# A minibinder for a phage head-tail connector protein

The surface this binder covers is formed mostly by helices, with loops alongside, and it mixes aliphatic and aromatic side chains with polar and charged ones. It belongs to the phage head-tail connector protein from Campylobacter ureolyticus.

Target sequence: MKLTKTPLKNDKLISVDEFKLWARIDNDEEDELLDELLESAINFFELKTNRVLKRAKFKAVLENEKVFFGECDEIKILSGDIEIKTEYGATCFSRSGEVSFVCGYEKVPLMIKLWIKNFALNLYENRVNDYKNDTVISYFRIKEF

Starting binder, a helical miniprotein of 81 residues: MELIEELLKAKDKDDILLSFFNVLLELLEQAKDGASKEKVFDLLKEVYRKFSEKVKDDEELREDIEELYEFAERILRKLAR

Predicted structure:
Amino acid sequence: MKLTKTPLKNDKLISVDEFKLWARIDNDEEDELLDELLESAINFFELKTNRVLKRAKFKAVLENEKVFFGECDEIKILSGDIEIKTEYGATCFSRSGEVSFVCGYEKVPLMIKLWIKNFALNLYENRVNDYKNDTVISYFRIKEF
Amino acid sequence: MELIEELLKAKDKDDILLSFFNVLLELLEQAKDGASKEKVFDLLKEVYRKFSEKVKDDEELREDIEELYEFAERILRKLAR
Repeated sequence: MKLTKTPLKNDKLISVDEFKLWARIDNDEEDELLDELLESAINFFELKTNRVLKRAKFKAVLENEKVFFGECDEIKILSGDIEIKTEYGATCFSRSGEVSFVCGYEKVPLMIKLWIKNFALNLYENRVNDYKNDTVISYFRIKEF
Repeated sequence: MELIEELLKAKDKDDILLSFFNVLLELLEQAKDGASKEKVFDLLKEVYRKFSEKVKDDEELREDIEELYEFAERILRKLAR
């Protein structure tokens, strides 16, 4: 699959200042590190759940394959015989062709934002994250069909 | 309950949210580990009631507490199966 992503919003999901308040960090000495930890936590959540958090416009080129996204809107088949199925709050694109769509949250749920901040804090404090049995991850994970 | 009363002494918005979030995670972990889901659900409602009363004069924080509660309730119902 060839995938192009165009963000629809420019703001960060969680600012370093917001994270510092959460973590009780009272200086600016590590801002670049903290931003990297937040980005890592966001990427990890997206990887484990297969969800897009910030709304973005996508263009996908499929070659006889099956791909899953969260809830999508503004879906437009640009070429080919793309098949679209929606179940369990997920969208499946299959077959071959080109499709454009929008995916991601208008407002990222507070539960996810707090999860990300907590995960980033655990990374900052060099703690083990026990994500394998995480109830929040399990709840938001896209179910493939 | 003594732990919940101590957590309710939090003064600023982020402390209150962190306290509630951590209690929710603990309750969900207990339900996953085999505690009675009915007892956990009753405790979740009691914790929500106490935090809602503490934040009743801050509309934004009250909405945040409610949102977290609603997600925790949905997760708990999924675990109850």

Every structure and effect on binding described here is computed, so treat each as a plausible estimate that no experiment has measured. Each trial makes one mutation in the best design so far and is compared with that design. A mutation carries forward only where the result says so.

## The nonpolar patch and its borders

Trial 1. What does methionine in place of Phe71 do on the binder's fourth helix? The starting design cannot be placed reliably on the target, so the contacts of the phenylalanine are unknown.

Result: The mutation is favored by the calculation and carries forward. Met71 settles against the target's Met111, Tyr139 and Phe140. A flexible nonpolar chain probably fits among these groups more easily than a rigid ring.

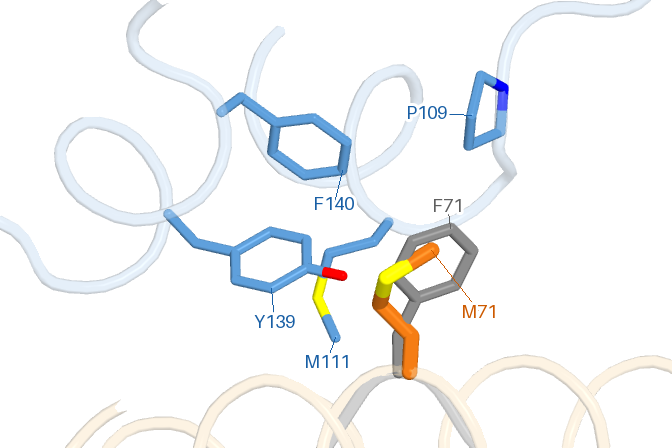
Methionine (orange) in place of binder Phe71 (gray), with target Pro109, Met111, Tyr139 and Phe140 in blue. Dashes in these pictures mark polar contacts in a single prediction; the discussion ignores those that don't recur across predictions.

Trial 2. Leu28, on the binder's second helix, rests against target Thr135. How does valine in place of Leu28 fare?

Result: It scores below the best design so far, and the binder's position becomes uncertain. Valine is shorter and less suited to a helix, so it may fail to reach the threonine.

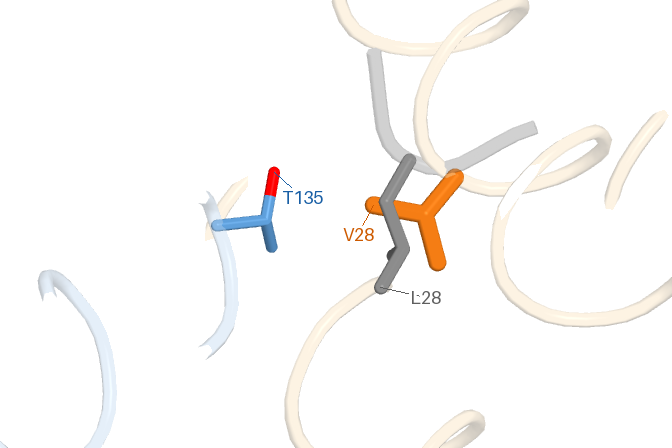
Valine in place of binder Leu28, with target Thr135.

Trial 3. On the fourth helix, binder Asp64 lies against target Leu110. What happens with threonine in place of Asp64?

Result: The calculation strongly disfavors the mutation and finds no dependable arrangement of the complex. The contact with leucine does not explain why an acidic side chain should matter so much.

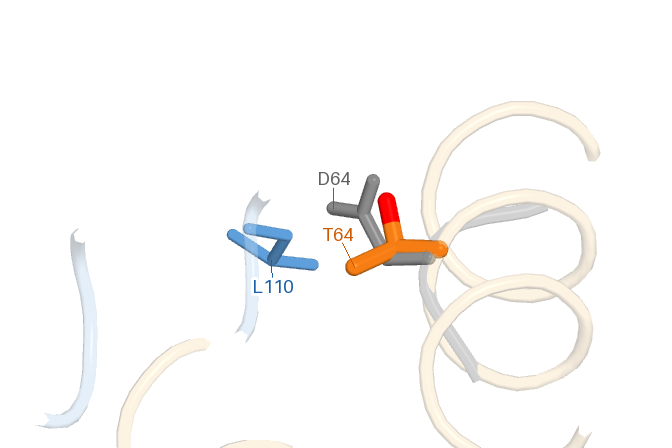
Threonine in place of binder Asp64, laid onto the earlier design's pose, with target Leu110.

Trial 4. One turn along, binder Leu68 nestles among the target's Leu110, Met111 and Leu114. What is the effect of methionine in place of Leu68?

Result: This variant scores far below the best design so far, with no clear placement on the target. Both side chains are nonpolar, which suggests that leucine's compact, branched shape matters here.

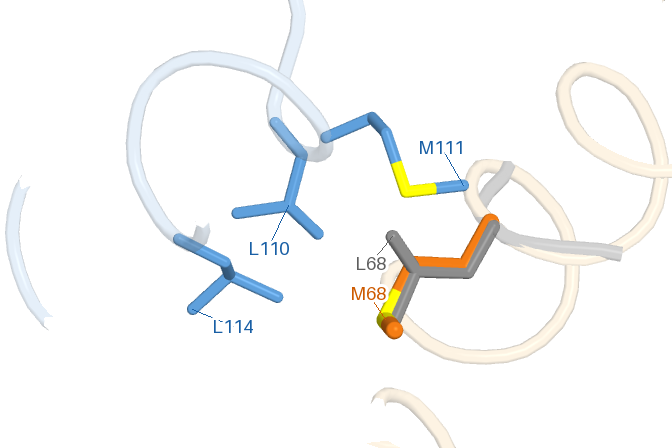
Methionine in place of binder Leu68, with target Leu110, Met111 and Leu114.

Trial 5. What about tyrosine in place of Asp64, the binder residue resting on target Leu110?

Result: Tyrosine is heavily disfavored, and the model cannot settle where the binder sits. Since a small side chain and a large one both fare poorly, the loss of negative charge may be the common cause, though no charged partner is evident.

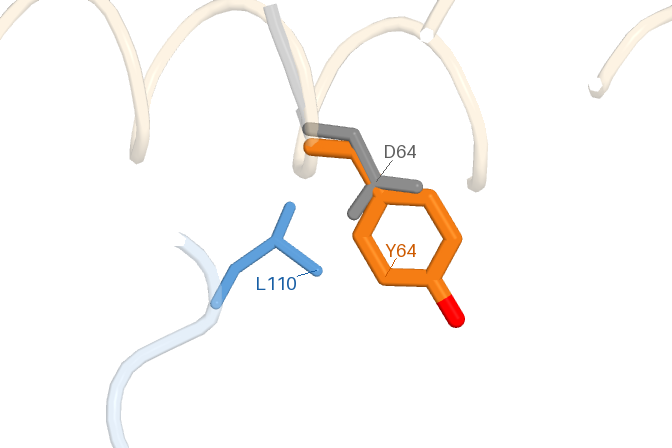
Tyrosine in place of binder Asp64, with target Leu110.

Trial 6. How does the binder respond to asparagine in place of Leu68, which touches the target's Leu110, Met111 and Leu114?

Result: It scores far below the leucine version, and its docking becomes unreliable. An amide probably pays to shed water here without finding hydrogen-bond partners among the nonpolar side chains.

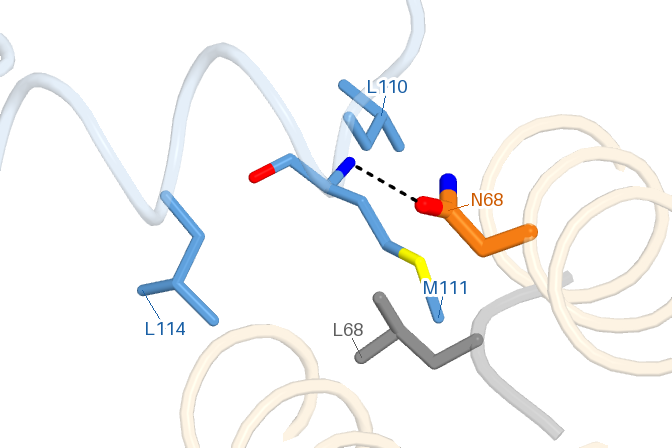
Asparagine in place of binder Leu68, with target Leu110, Met111 and Leu114.

Trial 7. Farther along the fourth helix, binder Arg74 just grazes target Tyr139. What does tryptophan in place of Arg74 do?

Result: The mutation is disfavored by the calculation, leaving the geometry of the complex in doubt. The faint original contact explains little, although a bulky ring may be hard to accommodate.

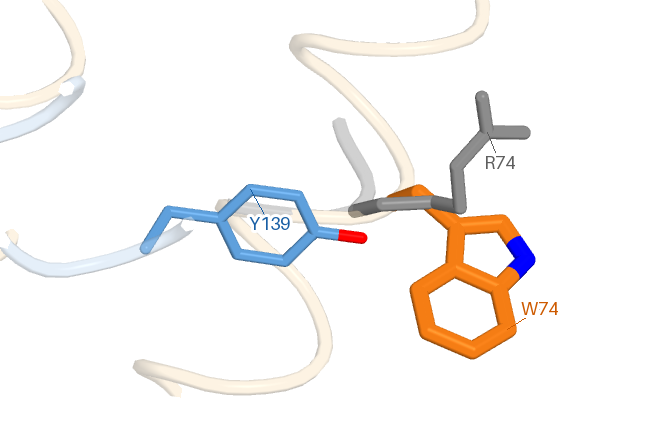
Tryptophan in place of binder Arg74, with target Tyr139.

Trial 8. From the second helix, binder Phe21 presses against the target's Met111, Leu114, Trp115 and Asn118. How does isoleucine in place of Phe21 compare?

Result: Isoleucine scores far below phenylalanine, and no trustworthy pose emerges. The smaller, branched side chain probably cannot span the surface that the flat ring covers.

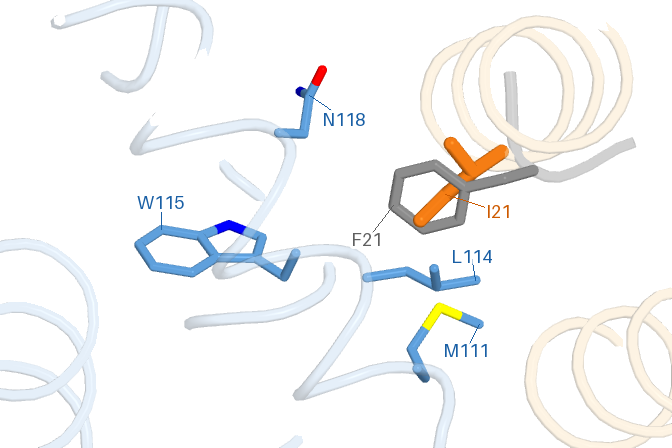
Isoleucine in place of binder Phe21, with target Met111, Leu114, Trp115 and Asn118.

## Around the target's Thr135

Trial 9. Lys32, on the binder's second helix, hydrogen-bonds to the backbone of target Asn133 and leans on both that residue and Thr135. What follows from threonine in place of Lys32?

Result: The two designs score about the same, so lysine stays. Thr32 loses the hydrogen bond and only brushes target Thr135, suggesting that the lysine's contacts add little at this stage.

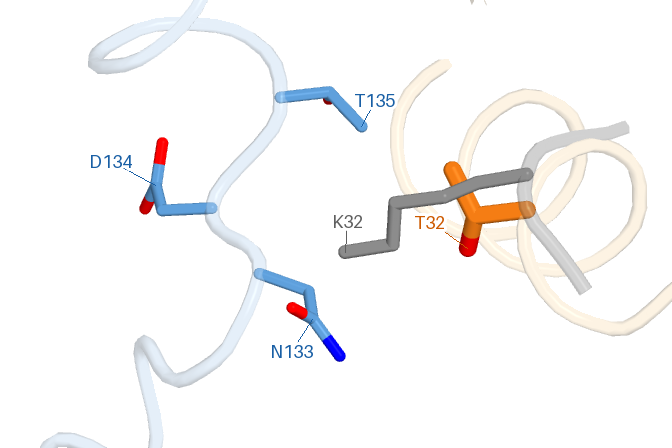
Threonine in place of binder Lys32, with target Asn133, Asp134 and Thr135.

Trial 10. What happens with phenylalanine in place of Leu28, the binder side chain lying against target Thr135?

Result: The variant scores far above the best design so far and replaces it. Phe28 rests on the same threonine, and binder Lys32 gains a hydrogen bond to that residue. The broader ring may fill the gap between the proteins better and help position the lysine.

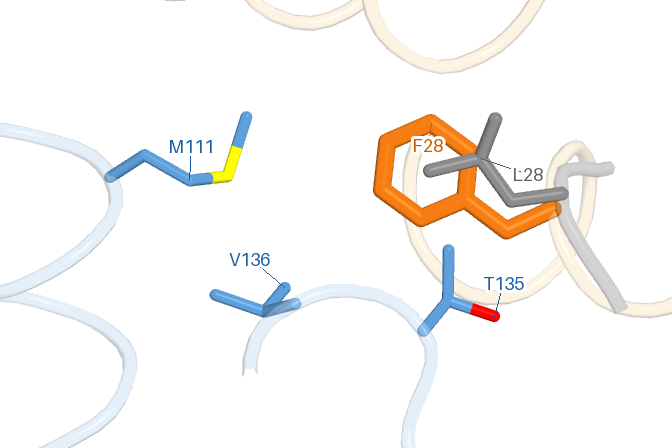
Phenylalanine in place of binder Leu28, with target Met111, Thr135 and Val136.

Trial 11. With that ring now against target Thr135, what does asparagine in place of Phe28 do?

Result: The calculation strongly disfavors it. Binder Asn28 touches target Thr135 and hydrogen-bonds to it, while binder Lys32 trades its own bond to the threonine for simple contact. Elsewhere, binder Arg74 leans on target Tyr139, and binder Lys78 approaches the like-charged target Lys143. The new hydrogen bond apparently cannot make up for a large nonpolar surface.

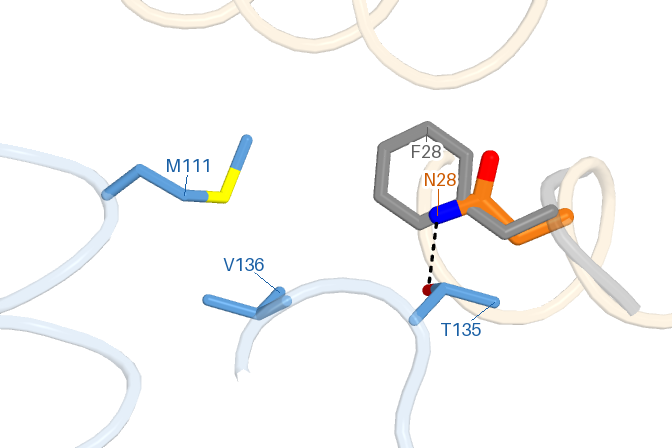
Asparagine in place of binder Phe28, with target Met111, Thr135 and Val136.

## Around the target's Trp22 and Arg24

Trial 12. Near the start of the second helix, binder Asp14 touches target Trp22. How does isoleucine in place of Asp14 fare?

Result: It comes out about level with the best design so far and is not kept. Ile14 contacts the target's Leu21 as well as Trp22, but the salt bridge from binder Asp12 to target Arg24 disappears. The gain and loss may cancel.

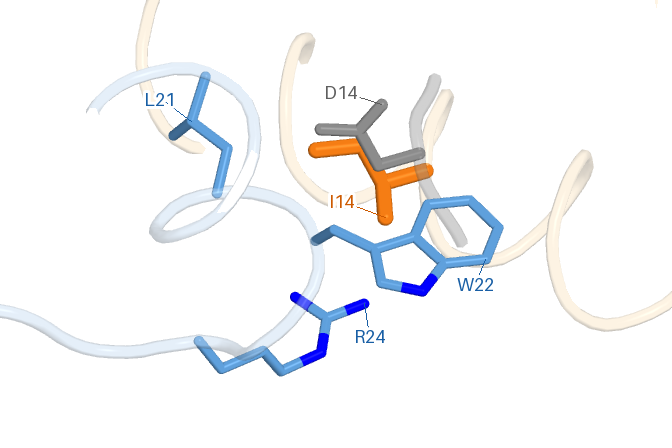
Isoleucine in place of binder Asp14, with target Leu21, Trp22 and Arg24.

Trial 13. The binder's neighboring Asp15 forms a salt bridge with target Arg24. What is the effect of glutamine in place of Asp15?

Result: The calculation shows no real preference, and aspartate remains. Gln15 lies against the arginine without pairing charges, and binder Lys78 comes close to target Lys143. This salt bridge seems dispensable, perhaps because binder Asp12 also pairs with the arginine.

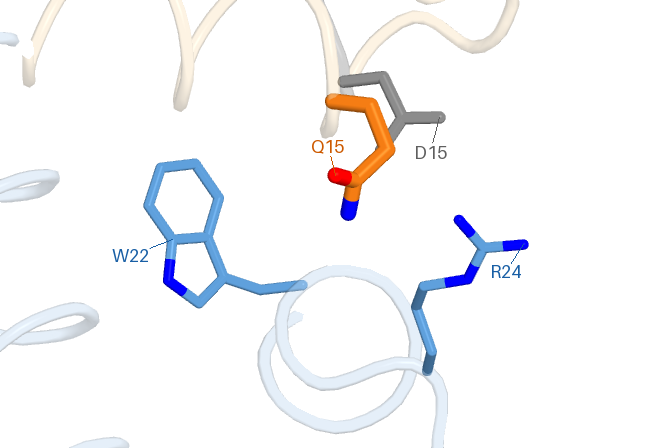
Glutamine in place of binder Asp15, with target Trp22 and Arg24.

## The target's aromatic residues and the binder's outer surface

Trial 14. On the fourth helix, binder Met71 now contacts the target's Pro109, Met111, Tyr139 and Phe140. What does lysine in place of Met71 do?

Result: Lysine scores below methionine. It keeps these contacts except the one with the proline. Binder Phe21 loses touch with target Met111 while binder Ile75 gains it, and binder Lys78 nears the positive target Lys143. Lysine's hydrocarbon stem can mimic methionine, but its charge probably suits this nonpolar site poorly.

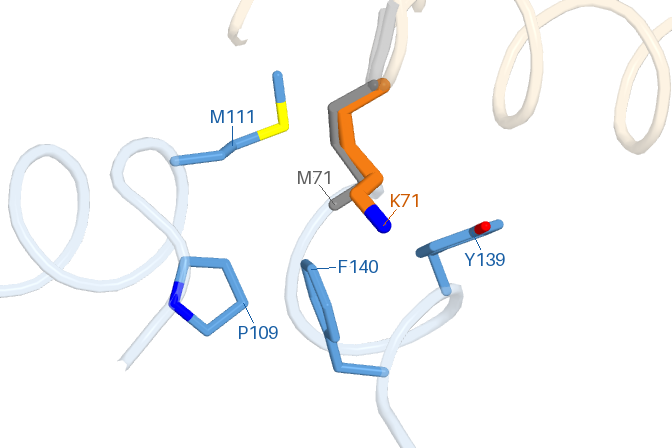
Lysine in place of binder Met71, with target Pro109, Met111, Tyr139 and Phe140.

Trial 15. Leu18, on the binder's second helix, sits against target Trp22. How does glutamine in place of Leu18 compare?

Result: Glutamine is favored by the calculation and carries forward. It keeps the contact with the tryptophan and adds a hydrogen bond to its backbone, while binder Asp14 now reaches target Leu21. The likely advantage is that glutamine satisfies a polar backbone group without giving up packing.

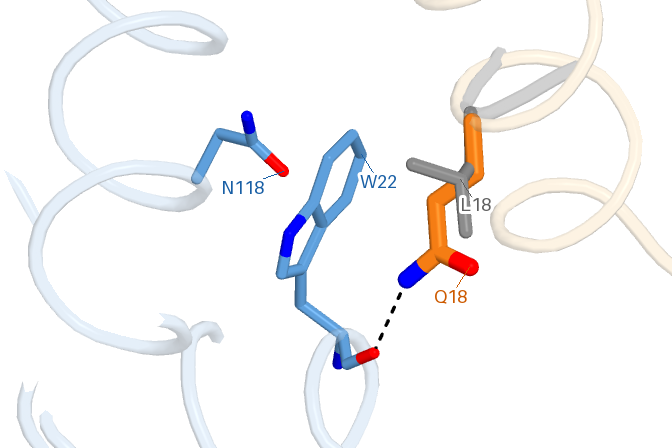
Glutamine in place of binder Leu18, with target Trp22 and Asn118.

Trial 16. What happens with alanine in place of Arg74, the residue on the binder's fourth helix that skims target Tyr139?

Result: The design scores much as before, so arginine is retained. Ala74 also makes only glancing contact with the tyrosine. Arginine thus seems to contribute little, and the earlier setback with tryptophan more likely comes from the ring itself.

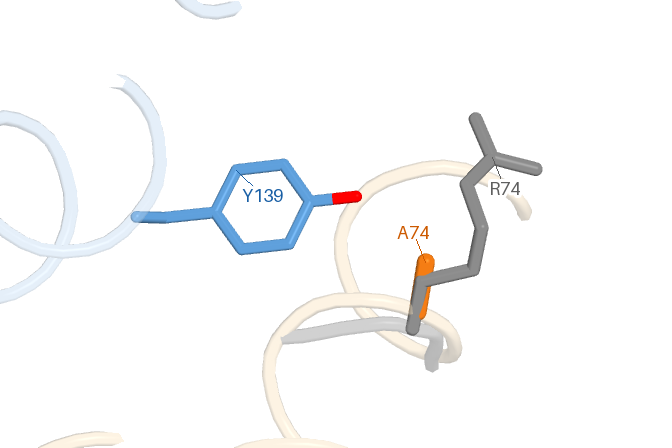
Alanine in place of binder Arg74, with target Tyr139.

Trial 17. Arg49, on the binder's third helix, has no consistent contact with the target. What does glutamate in place of Arg49 change?

Result: The mutation is neither favored nor disfavored, and it is not kept. Glu49 has no lasting partner on the target either, so the charge reversal is probably too remote to matter.

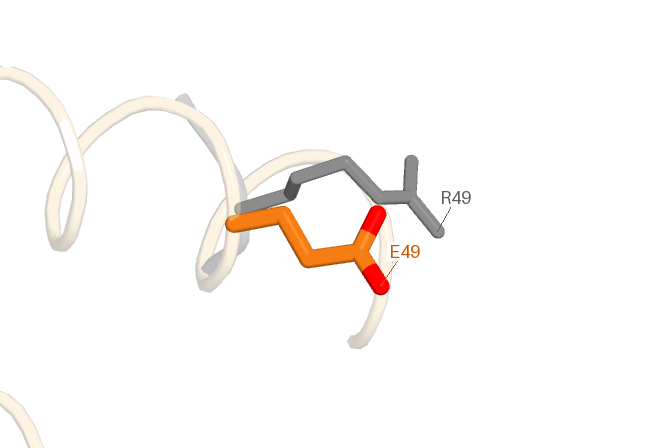
Glutamate in place of binder Arg49, with no target residue near enough to be drawn.

## The whole interface

The best design overall comes from trial 15. It combines methionine in place of Phe71, phenylalanine in place of Leu28 and glutamine in place of Leu18. It scores far above the starting design, and its interface is predicted with confidence.

Final sequence: MELIEELLKAKDKDDILQSFFNVLLELFEQAKDGASKEKVFDLLKEVYRKFSEKVKDDEELREDIEELYEMAERILRKLAR

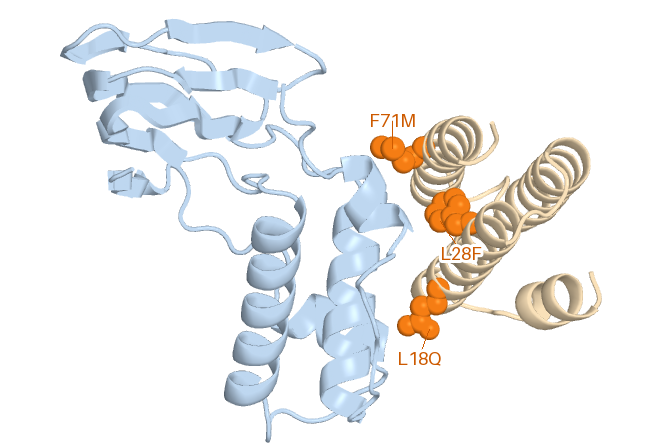
The final complex, with the target in pale blue, the binder in pale orange and the side chains that differ from the start as orange spheres.

The predictions favor a binder that covers the target's nonpolar patch with closely fitted side chains. Binder position 21 calls for an aromatic ring over the target's Met111, Leu114, Trp115 and Asn118, and position 68 for leucine against Leu110, Met111 and Leu114. At position 71, flexible, uncharged methionine best suits the target's Met111, Tyr139 and Phe140. Position 28 prefers a large nonpolar side chain on target Thr135, and position 18 a glutamine that both touches target Trp22 and bonds to its backbone. Binder Asp64 is worth preserving, although its contacts do not reveal why.

The binder's Asp12, Glu67, Ile75, Lys78 and Leu79 also meet the target, but no trial mutates them. Its positions 14, 15, 32, 49 and 74 each tolerate a substitution, even where a hydrogen bond or salt bridge is lost.

For predicted binding, the binder changes to avoid are smaller side chains at 21 or 28, polar or charged ones at 28, 68 or 71, and bulky rings at 64, 71 or 74. Even a mild-looking exchange, such as methionine at 68, can be costly: this surface appears to select for shape as well as nonpolar character.